Biochemist: A binder here has to cover greasy side chains while accommodating the charged ones around them, on a surface made largely of helices and loops. The target is the archaeal UPF0251 protein KIH08_07265, and the binder is a 66-residue minibinder.

The target sequence is: MPRPRKLREIRFKPEISGFKPEDTPYTPEKLVLTLDELEAIRLRDLEKLTQEEAAQKMNISQPTFYRLIERARQKVAEALIEGKELHFQGGDYTMAQLEMKKFTCFQCGYNWETPYGTPRPNNCPKCGSTNVHRAPEDRGYARRGRGRGGRGKGAGPGAGGGRGPPQW

The starting binder is: QPKPKFNPENEDILEILMAALLNSLAERREYERGRELLRYFRERYGGLSPEVDAILDRFERYYARQ

Co-folded model of the target and the binder:
């Protein structure tokens, strides 16, 4: 009997795309990065959650998350190194509470939210001004890792007795 | 070697993929390749937004110490 597949909770869904190589002498091969793989990357590499924290947020086991992030990173590296197109689609996922972005209009002061992973709004929905930016309190997604933020860079290469993951 | 071309209108995807690529190279200790990729990202996407610039700044500082 095949193993039942647990749907992985994700908090954003890109509207479109991926990337393609610049100026290759051939038609690039296509590689699919699934939406659960993309979420694993966001949690691990952008939000800098531990594997335990990211697994919990996706409602999967740590071993399952480890395999997911390893596969995802391999695909991204493969696309870069071998010059493949990367497309976002598919995966075994269910939507959890969406990650939201906050914007402020610097012309009229209006505030609103859009889902993470969607294109930047061009205009304020209230006044039409193009002077719109991420709200100051919502900048710097790295700040969400407060439990690690005060010591992340200060931990240095020797923290924990062995070389840990990059602390960018 | 081919360089990735991201859609600049979707800064969130750009941020995620830049971080994944630069972290992957650092974990593999391919620091010179990481610095070369950072120069490409800065040249192409620098100034796009404060969020993108912050990521580039942090990675540049990290890679400079390797």

Structural biologist: All the structures and binding outcomes are computed, and none has been measured. Each mutant is built on and compared with the baseline, the best design so far.

Biochemist: Would Ala20→Gly with Asn23→Val hurt the binder's grip?

Structural biologist: Yes, predicted binding is far weaker. In the binder's first helix, Ala20 grazes target Ile41, Asp45 and Val76, while Asn23 hydrogen-bonds to target Asp45 and Trp168. The mutant has no reliable docked position. Glycine may loosen the helix, and valine's side chain cannot hydrogen-bond, but their effects cannot be separated.

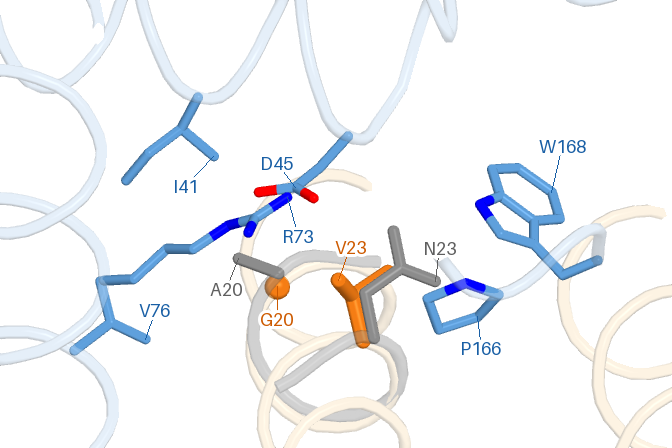
Asn23→Val and Ala20→Gly are overlaid on the baseline pose, with old side chains gray, new ones orange, and target residues including Ile41, Asp45 and Trp168 blue. These views use one predicted model apiece and draw its polar contacts as dashes; the text counts only contacts that most of the models share.

Biochemist: Is Phe6→Leu with Ser24→Glu a gain, a loss or neutral?

Structural biologist: A predicted gain, and both enter the baseline. In the binder's opening loop, Leu6 keeps phenylalanine's contact with target Phe19 and adds target Leu80. On the first helix, Ser24 only brushes target Ala77, whereas Glu24 lies against target Arg73, Gln74 and Ala77. Its reach and negative charge plausibly suit that arginine, though either substitution could drive the gain.

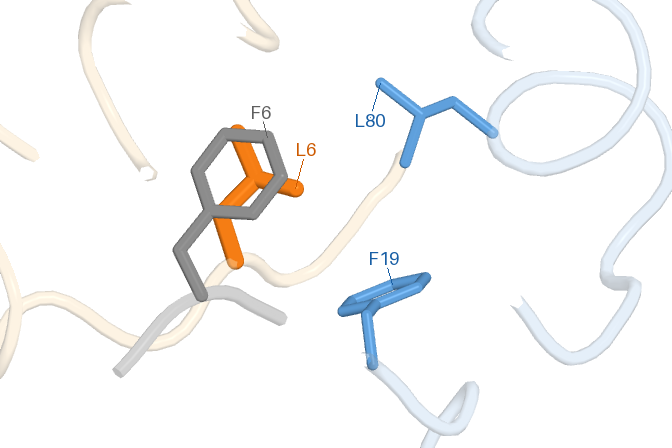
Phe6→Leu is shown beside target Phe19 and Leu80.

Biochemist: Does combining Glu15→Met, Ala19→Leu, Asn23→Glu and Arg29→Gly cost us anything?

Structural biologist: Yes, a great deal of predicted binding, and no convincing complex emerges. In the baseline, binder Glu15 touches target Leu46 and hydrogen-bonds to target Tyr141, while binder Ala19 and Asn23 meet target Asp45. Leucine might crowd that aspartate, and glutamate might repel it. Any relief from removing binder Arg29, near the similarly charged target Arg163, is not enough.

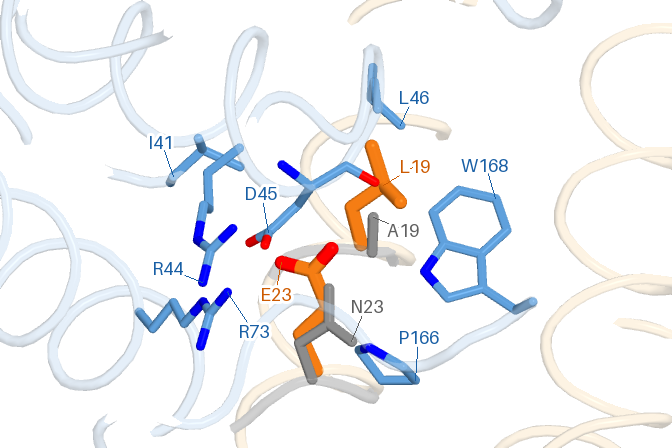
Asn23→Glu and Ala19→Leu are overlaid on the baseline pose near target Asp45, Leu46 and Arg73.

Biochemist: Would Ala19→Asp with Glu24→Asp weaken the grip?

Structural biologist: Yes, severely in the prediction, which gives no dependable pose. Binder Asp19 would put an acid where alanine rests on target Asp45. The shorter binder Asp24 may also fall short of target Arg73, Gln74 and Ala77. Either could matter, as could aspartate's poor fit in helices.

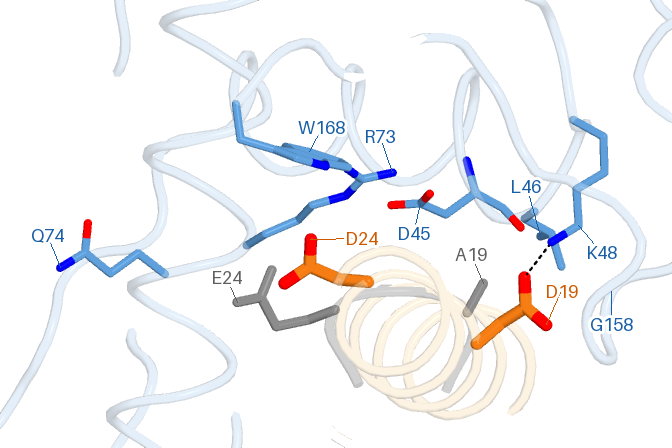
Glu24→Asp and Ala19→Asp are shown with target Asp45, Leu46, Arg73 and Gln74.

Biochemist: How would you label Glu11→Trp: gain, loss or neutral?

Structural biologist: A large predicted loss. Glu11, at the start of the binder's first helix, forms a salt bridge with target Arg120, whereas tryptophan finds no lasting partner. Since this substitution comes alone, it suggests that charge pairing matters here and bulk cannot replace it.

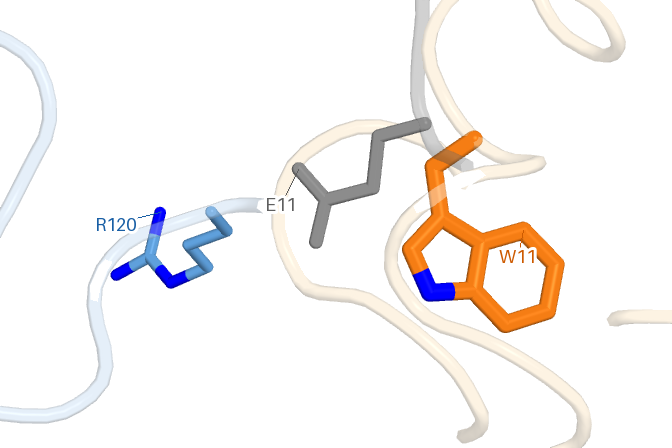
Glu11→Trp is shown beside target Arg120.

Biochemist: Does Glu27→Arg cost any binding?

Structural biologist: No real cost; predicted binding holds, and the baseline keeps glutamate. Binder Glu27, late in the first helix, forms a salt bridge with target Arg73, while arginine merely skims target Gln74. That bridge appears dispensable, although one gained between binder Arg44 and target Glu22 may compensate.

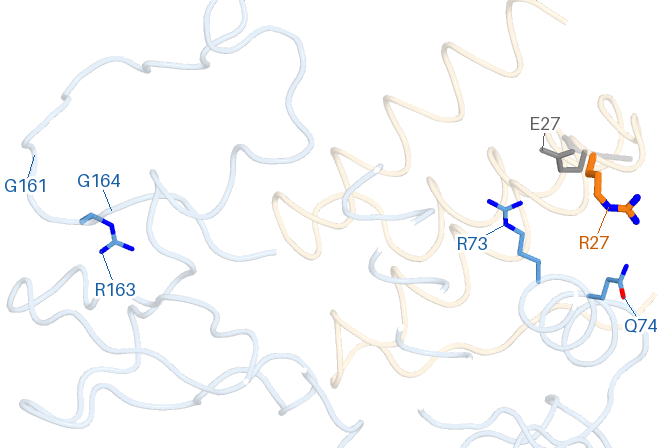
Glu27→Arg is shown with target Arg73, Gln74 and Arg163.

Biochemist: Would Leu21→Ala hurt the binder's hold?

Structural biologist: No, it is predicted to improve it, and Ala21 joins the baseline. On the first helix, Leu21 presses against target Ala77, Leu80 and Ile81; alanine only lightly meets target Val76, Ala77 and Leu80. Meanwhile binder Leu25 settles onto target Ile81. The smaller side chain may let the helix seat more comfortably.

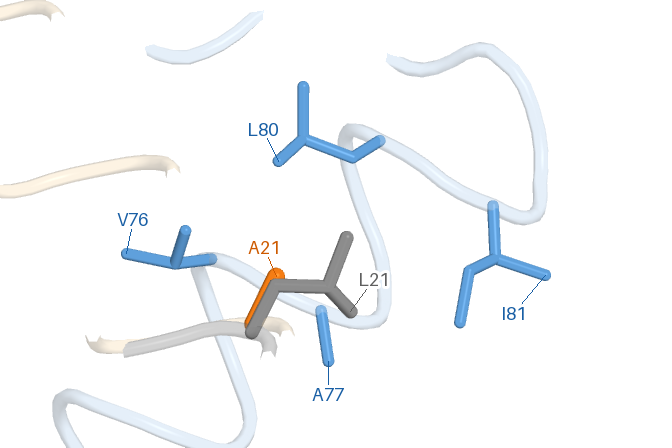
Leu21→Ala is shown against target Val76, Ala77, Leu80 and Ile81.

Biochemist: On this baseline, is Glu27→Arg a gain, a loss or neutral?

Structural biologist: Neutral in the prediction, so it is not kept. Binder Glu27 now only grazes target Arg73 and the stretch from Arg163 to Pro165, and arginine just reaches target Gln74. Tolerance of either charge suggests a peripheral position.

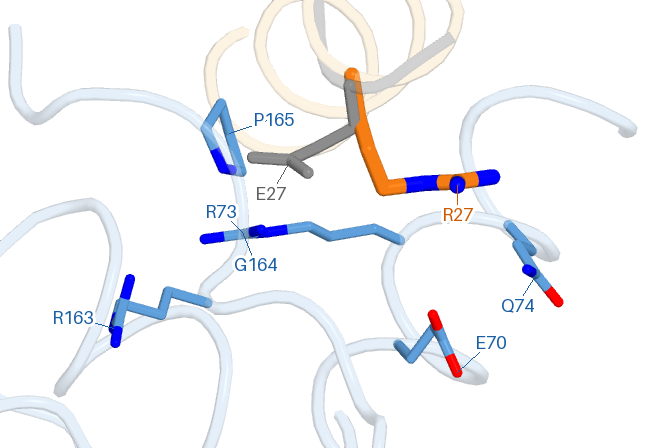
Glu27→Arg is shown near target Glu70, Arg73, Gln74 and Arg163.

Biochemist: Is there a price for Leu25→Thr?

Structural biologist: Yes, predicted binding drops sharply. Leu25, on the binder's first helix, rests on target Ile81, which threonine scarcely reaches. Binder Asn10 also loses its hydrogen bond to the backbone of target Gly117. A short, polar side chain probably covers the isoleucine poorly, and threonine is less at home in a helix.

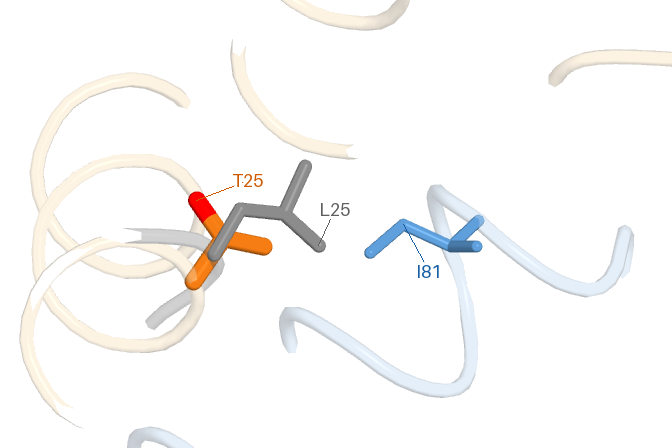
Leu25→Thr is shown beside target Ile81.

Biochemist: Would Gln1→Arg, Ile16→Phe, Leu17→Tyr and Arg58→Asp together hurt the grip?

Structural biologist: Yes, modelled binding is far weaker, with no trustworthy pose. Binder Ile16 nestles among target Phe12, Leu38, Ile41, Leu46 and Tyr116, and binder Leu17 meets target Phe19 and Val76. Aromatic rings may overfill those spaces. However, the mutant also replaces binder Arg58, which contacts target Trp168 and the Ala142 backbone, and the lightly engaged Gln1, so the cause is uncertain.

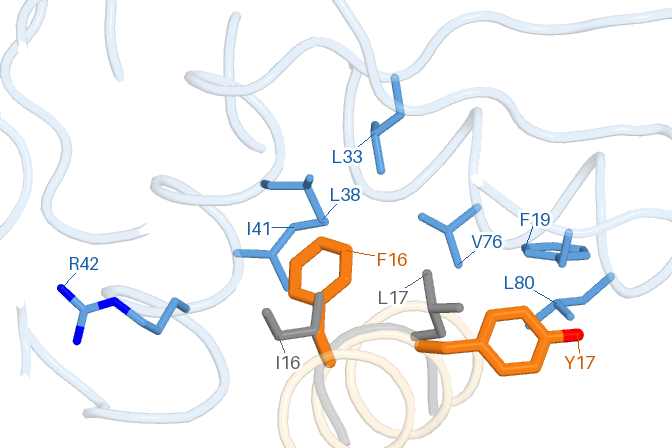
Ile16→Phe and Leu17→Tyr are overlaid on the baseline pose among target Phe19, Leu38, Ile41 and Val76.

Biochemist: Gain, loss or neutral for Pro2→Ile with Glu24→Leu?

Structural biologist: A predicted loss. Binder position 2 makes only glancing contacts either way. Binder Glu24 lies against target Arg73, Gln74 and Ala77 and forms a salt bridge with target Arg163; leucine retains only Arg73. Losing those polar partners is a plausible cause, though it is not isolated.

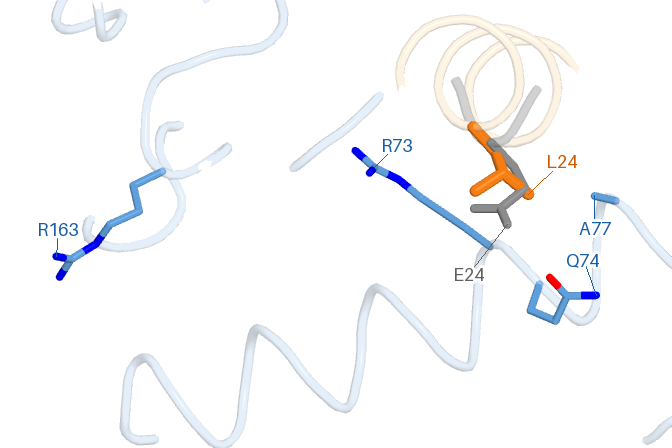
Glu24→Leu is shown with target Arg73, Gln74, Ala77 and Arg163.

Biochemist: Do Ile16→Tyr, Ala21→Arg, Glu27→Leu and Glu51→Arg cost us anything?

Structural biologist: Yes, the predicted loss is large, and the binder cannot be placed reliably. Tyrosine may crowd the hydrophobic pocket around binder Ile16, and arginine brings bulk and charge where Ala21 faces target Val76 and Leu80. On the third helix, Glu51→Arg reverses a charge paired with target Arg120. Binder Glu27 has little contact to lose, but no single substitution can be blamed.

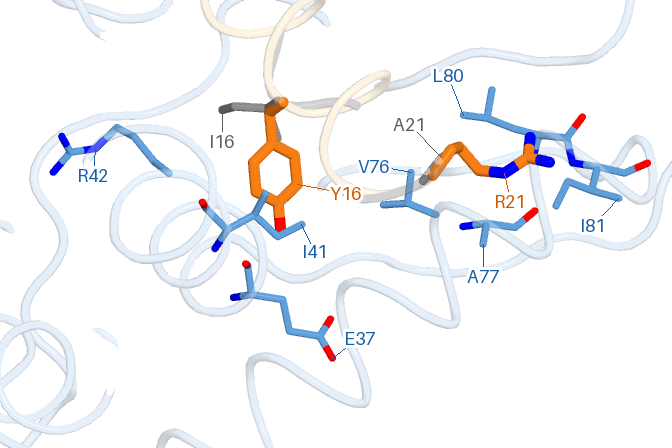
Ile16→Tyr and Ala21→Arg are overlaid on the baseline pose near target Ile41, Arg42, Val76 and Leu80.

Biochemist: Would Lys5→Tyr, Ile13→Ser, Leu25→Val and Glu27→Gly loosen the hold?

Structural biologist: Yes, greatly in the prediction, leaving no credible arrangement. In the baseline, binder Lys5 pairs with target Glu22, binder Ile13 sits against target Pro14, Ile16 and Phe88, and binder Leu25 covers target Ile81. The mutant removes that charge and shrinks both hydrophobic side chains, while Gly27 may fray the helix. Any of these could contribute.

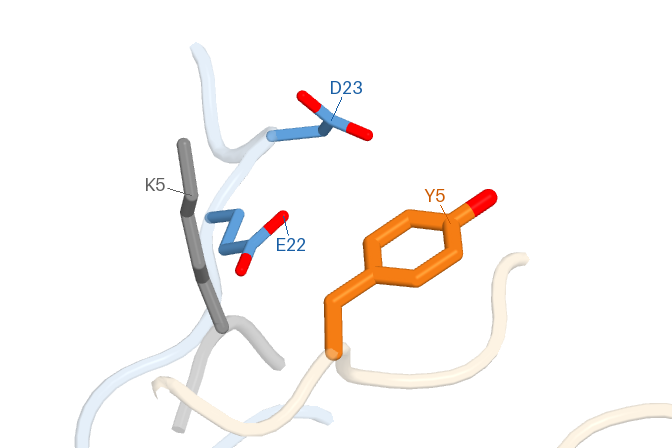
Lys5→Tyr is shown beside target Glu22 and Asp23.

Biochemist: Which label fits Asp12→Ile?

Structural biologist: Loss, as computed. Early in the binder's first helix, Asp12 forms a salt bridge with target Lys101 and hydrogen-bonds to the backbone of target Gly117. Isoleucine touches target Phe12, Lys101 and Tyr116 but makes neither bond. Hydrophobic contact apparently does not repay that loss.

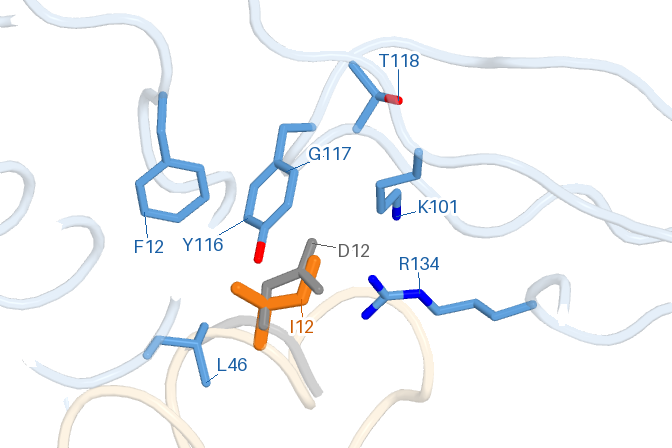
Asp12→Ile is shown with target Phe12, Lys101, Tyr116 and Gly117.

Biochemist: Does combining Pro4→Phe, Asn10→Tyr, Asn23→Tyr and Arg58→Met cost any binding?

Structural biologist: No, it gains predicted binding and becomes the baseline. In the opening loop, Phe4 keeps proline's contacts with target Phe19 and Leu80 and adds target Lys20, Pro21 and Gly83. Binder Tyr10 trades asparagine's hydrogen bond to the target Gly117 backbone for one to target Glu15, and lies along target Ile16 and Gly117 through Pro119.

Binder Tyr23 gives up the hydrogen bond to target Asp45 but rests against target Asp45, Arg73 and Trp168. Binder Met58 loses arginine's hydrogen bond to the target Ala142 backbone and most of its contact with target Trp168, but removes a positive charge near target Lys48. Broader aromatic coverage and less repulsion may both help, though the credit belongs to the set.

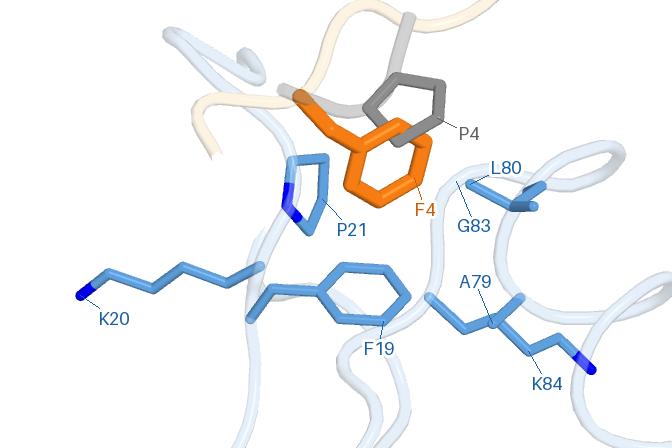
Pro4→Phe is shown with target Phe19, Lys20, Pro21, Leu80 and Gly83.

Biochemist: Would Tyr63→Ile hurt the grip?

Structural biologist: No, binding is expected to hold steady, and the baseline keeps tyrosine. On the binder's third helix, Tyr63 only brushes target Trp168, and isoleucine makes no persistent contact. Binder Phe59 also loses touch with that tryptophan, suggesting some slack at this edge.

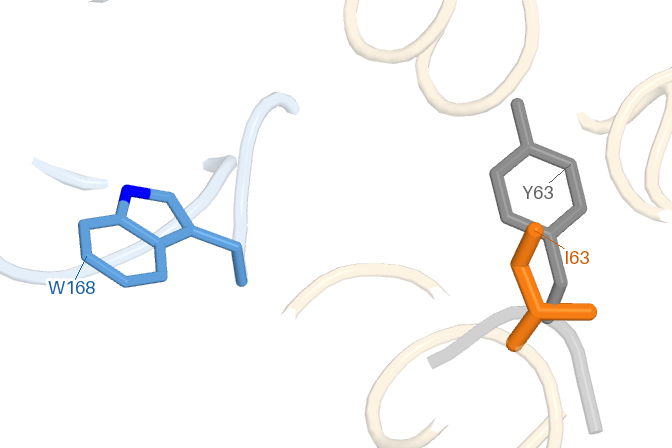
Tyr63→Ile is shown near target Trp168.

Biochemist: Is Ile16→Leu with Ala20→Tyr a gain, a loss or neutral?

Structural biologist: A large predicted loss, without a reliable complex. Binder Ile16 fits among target Phe12, Ile41, Arg42 and Leu46, and binder Ala20 tucks against target Ile41, Arg73 and Val76. Tyrosine probably cannot fit in alanine's space, although leucine's different branching could also matter.

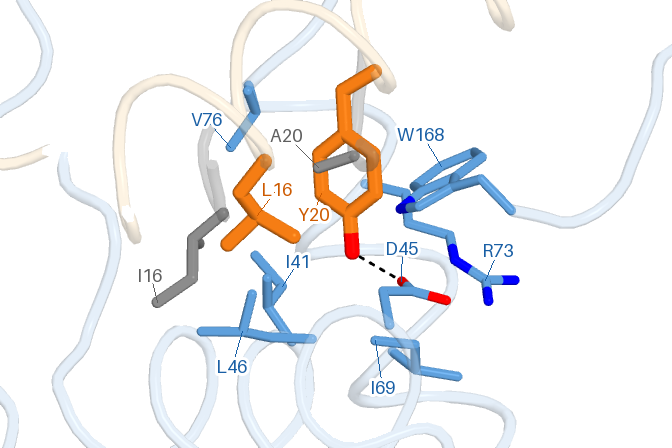
Ala20→Tyr and Ile16→Leu are shown among target Ile41, Leu46, Arg73 and Val76.

Biochemist: Which design ranks highest overall?

Structural biologist: The one carrying Pro4→Phe, Phe6→Leu, Asn10→Tyr, Leu21→Ala, Asn23→Tyr, Ser24→Glu and Arg58→Met. Its predicted binding is far better than the starting binder's, and its interface is modelled with confidence.

Its sequence is: QPKFKLNPEYEDILEILMAAALYELAERREYERGRELLRYFRERYGGLSPEVDAILDMFERYYARQ

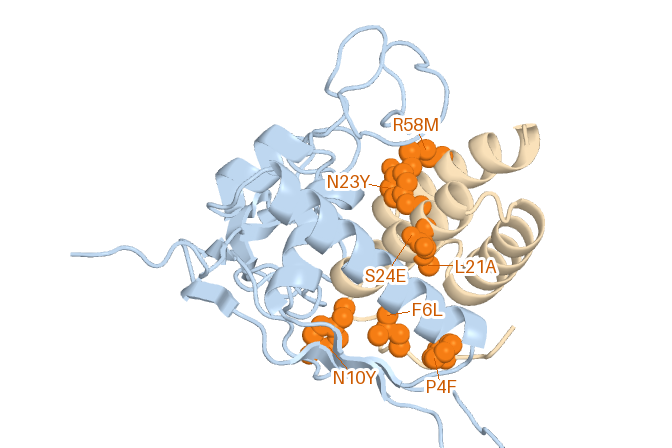
The whole final complex shows the target in pale blue and the binder in pale orange, with side chains that differ from the start as orange spheres.

Biochemist: So what does this target want from a binder?

Structural biologist: The predictions favor a first helix with aliphatic side chains at binder positions 13, 16, 17 and 25, and small alanines at 19, 20 and 21. They favor acids at 11 and 12, facing target Arg120 and Lys101, and glutamate at 24, near target Arg73. Single substitutions support the choices at 11, 12, 21 and 25; the rest are inferred from combinations and contacts. That caution also covers aromatics at binder positions 4, 10 and 23, leucine at 6 and methionine at 58. Positions 27 and 63 look tolerant.

The predictions argue against replacing the binder's acids at 11 and 12 with hydrophobic residues, putting a short polar residue at 25, or adding bulk at 21. More tentatively, they disfavor rings at 16, 17 and 20, and acids at 19 or 23 facing target Asp45.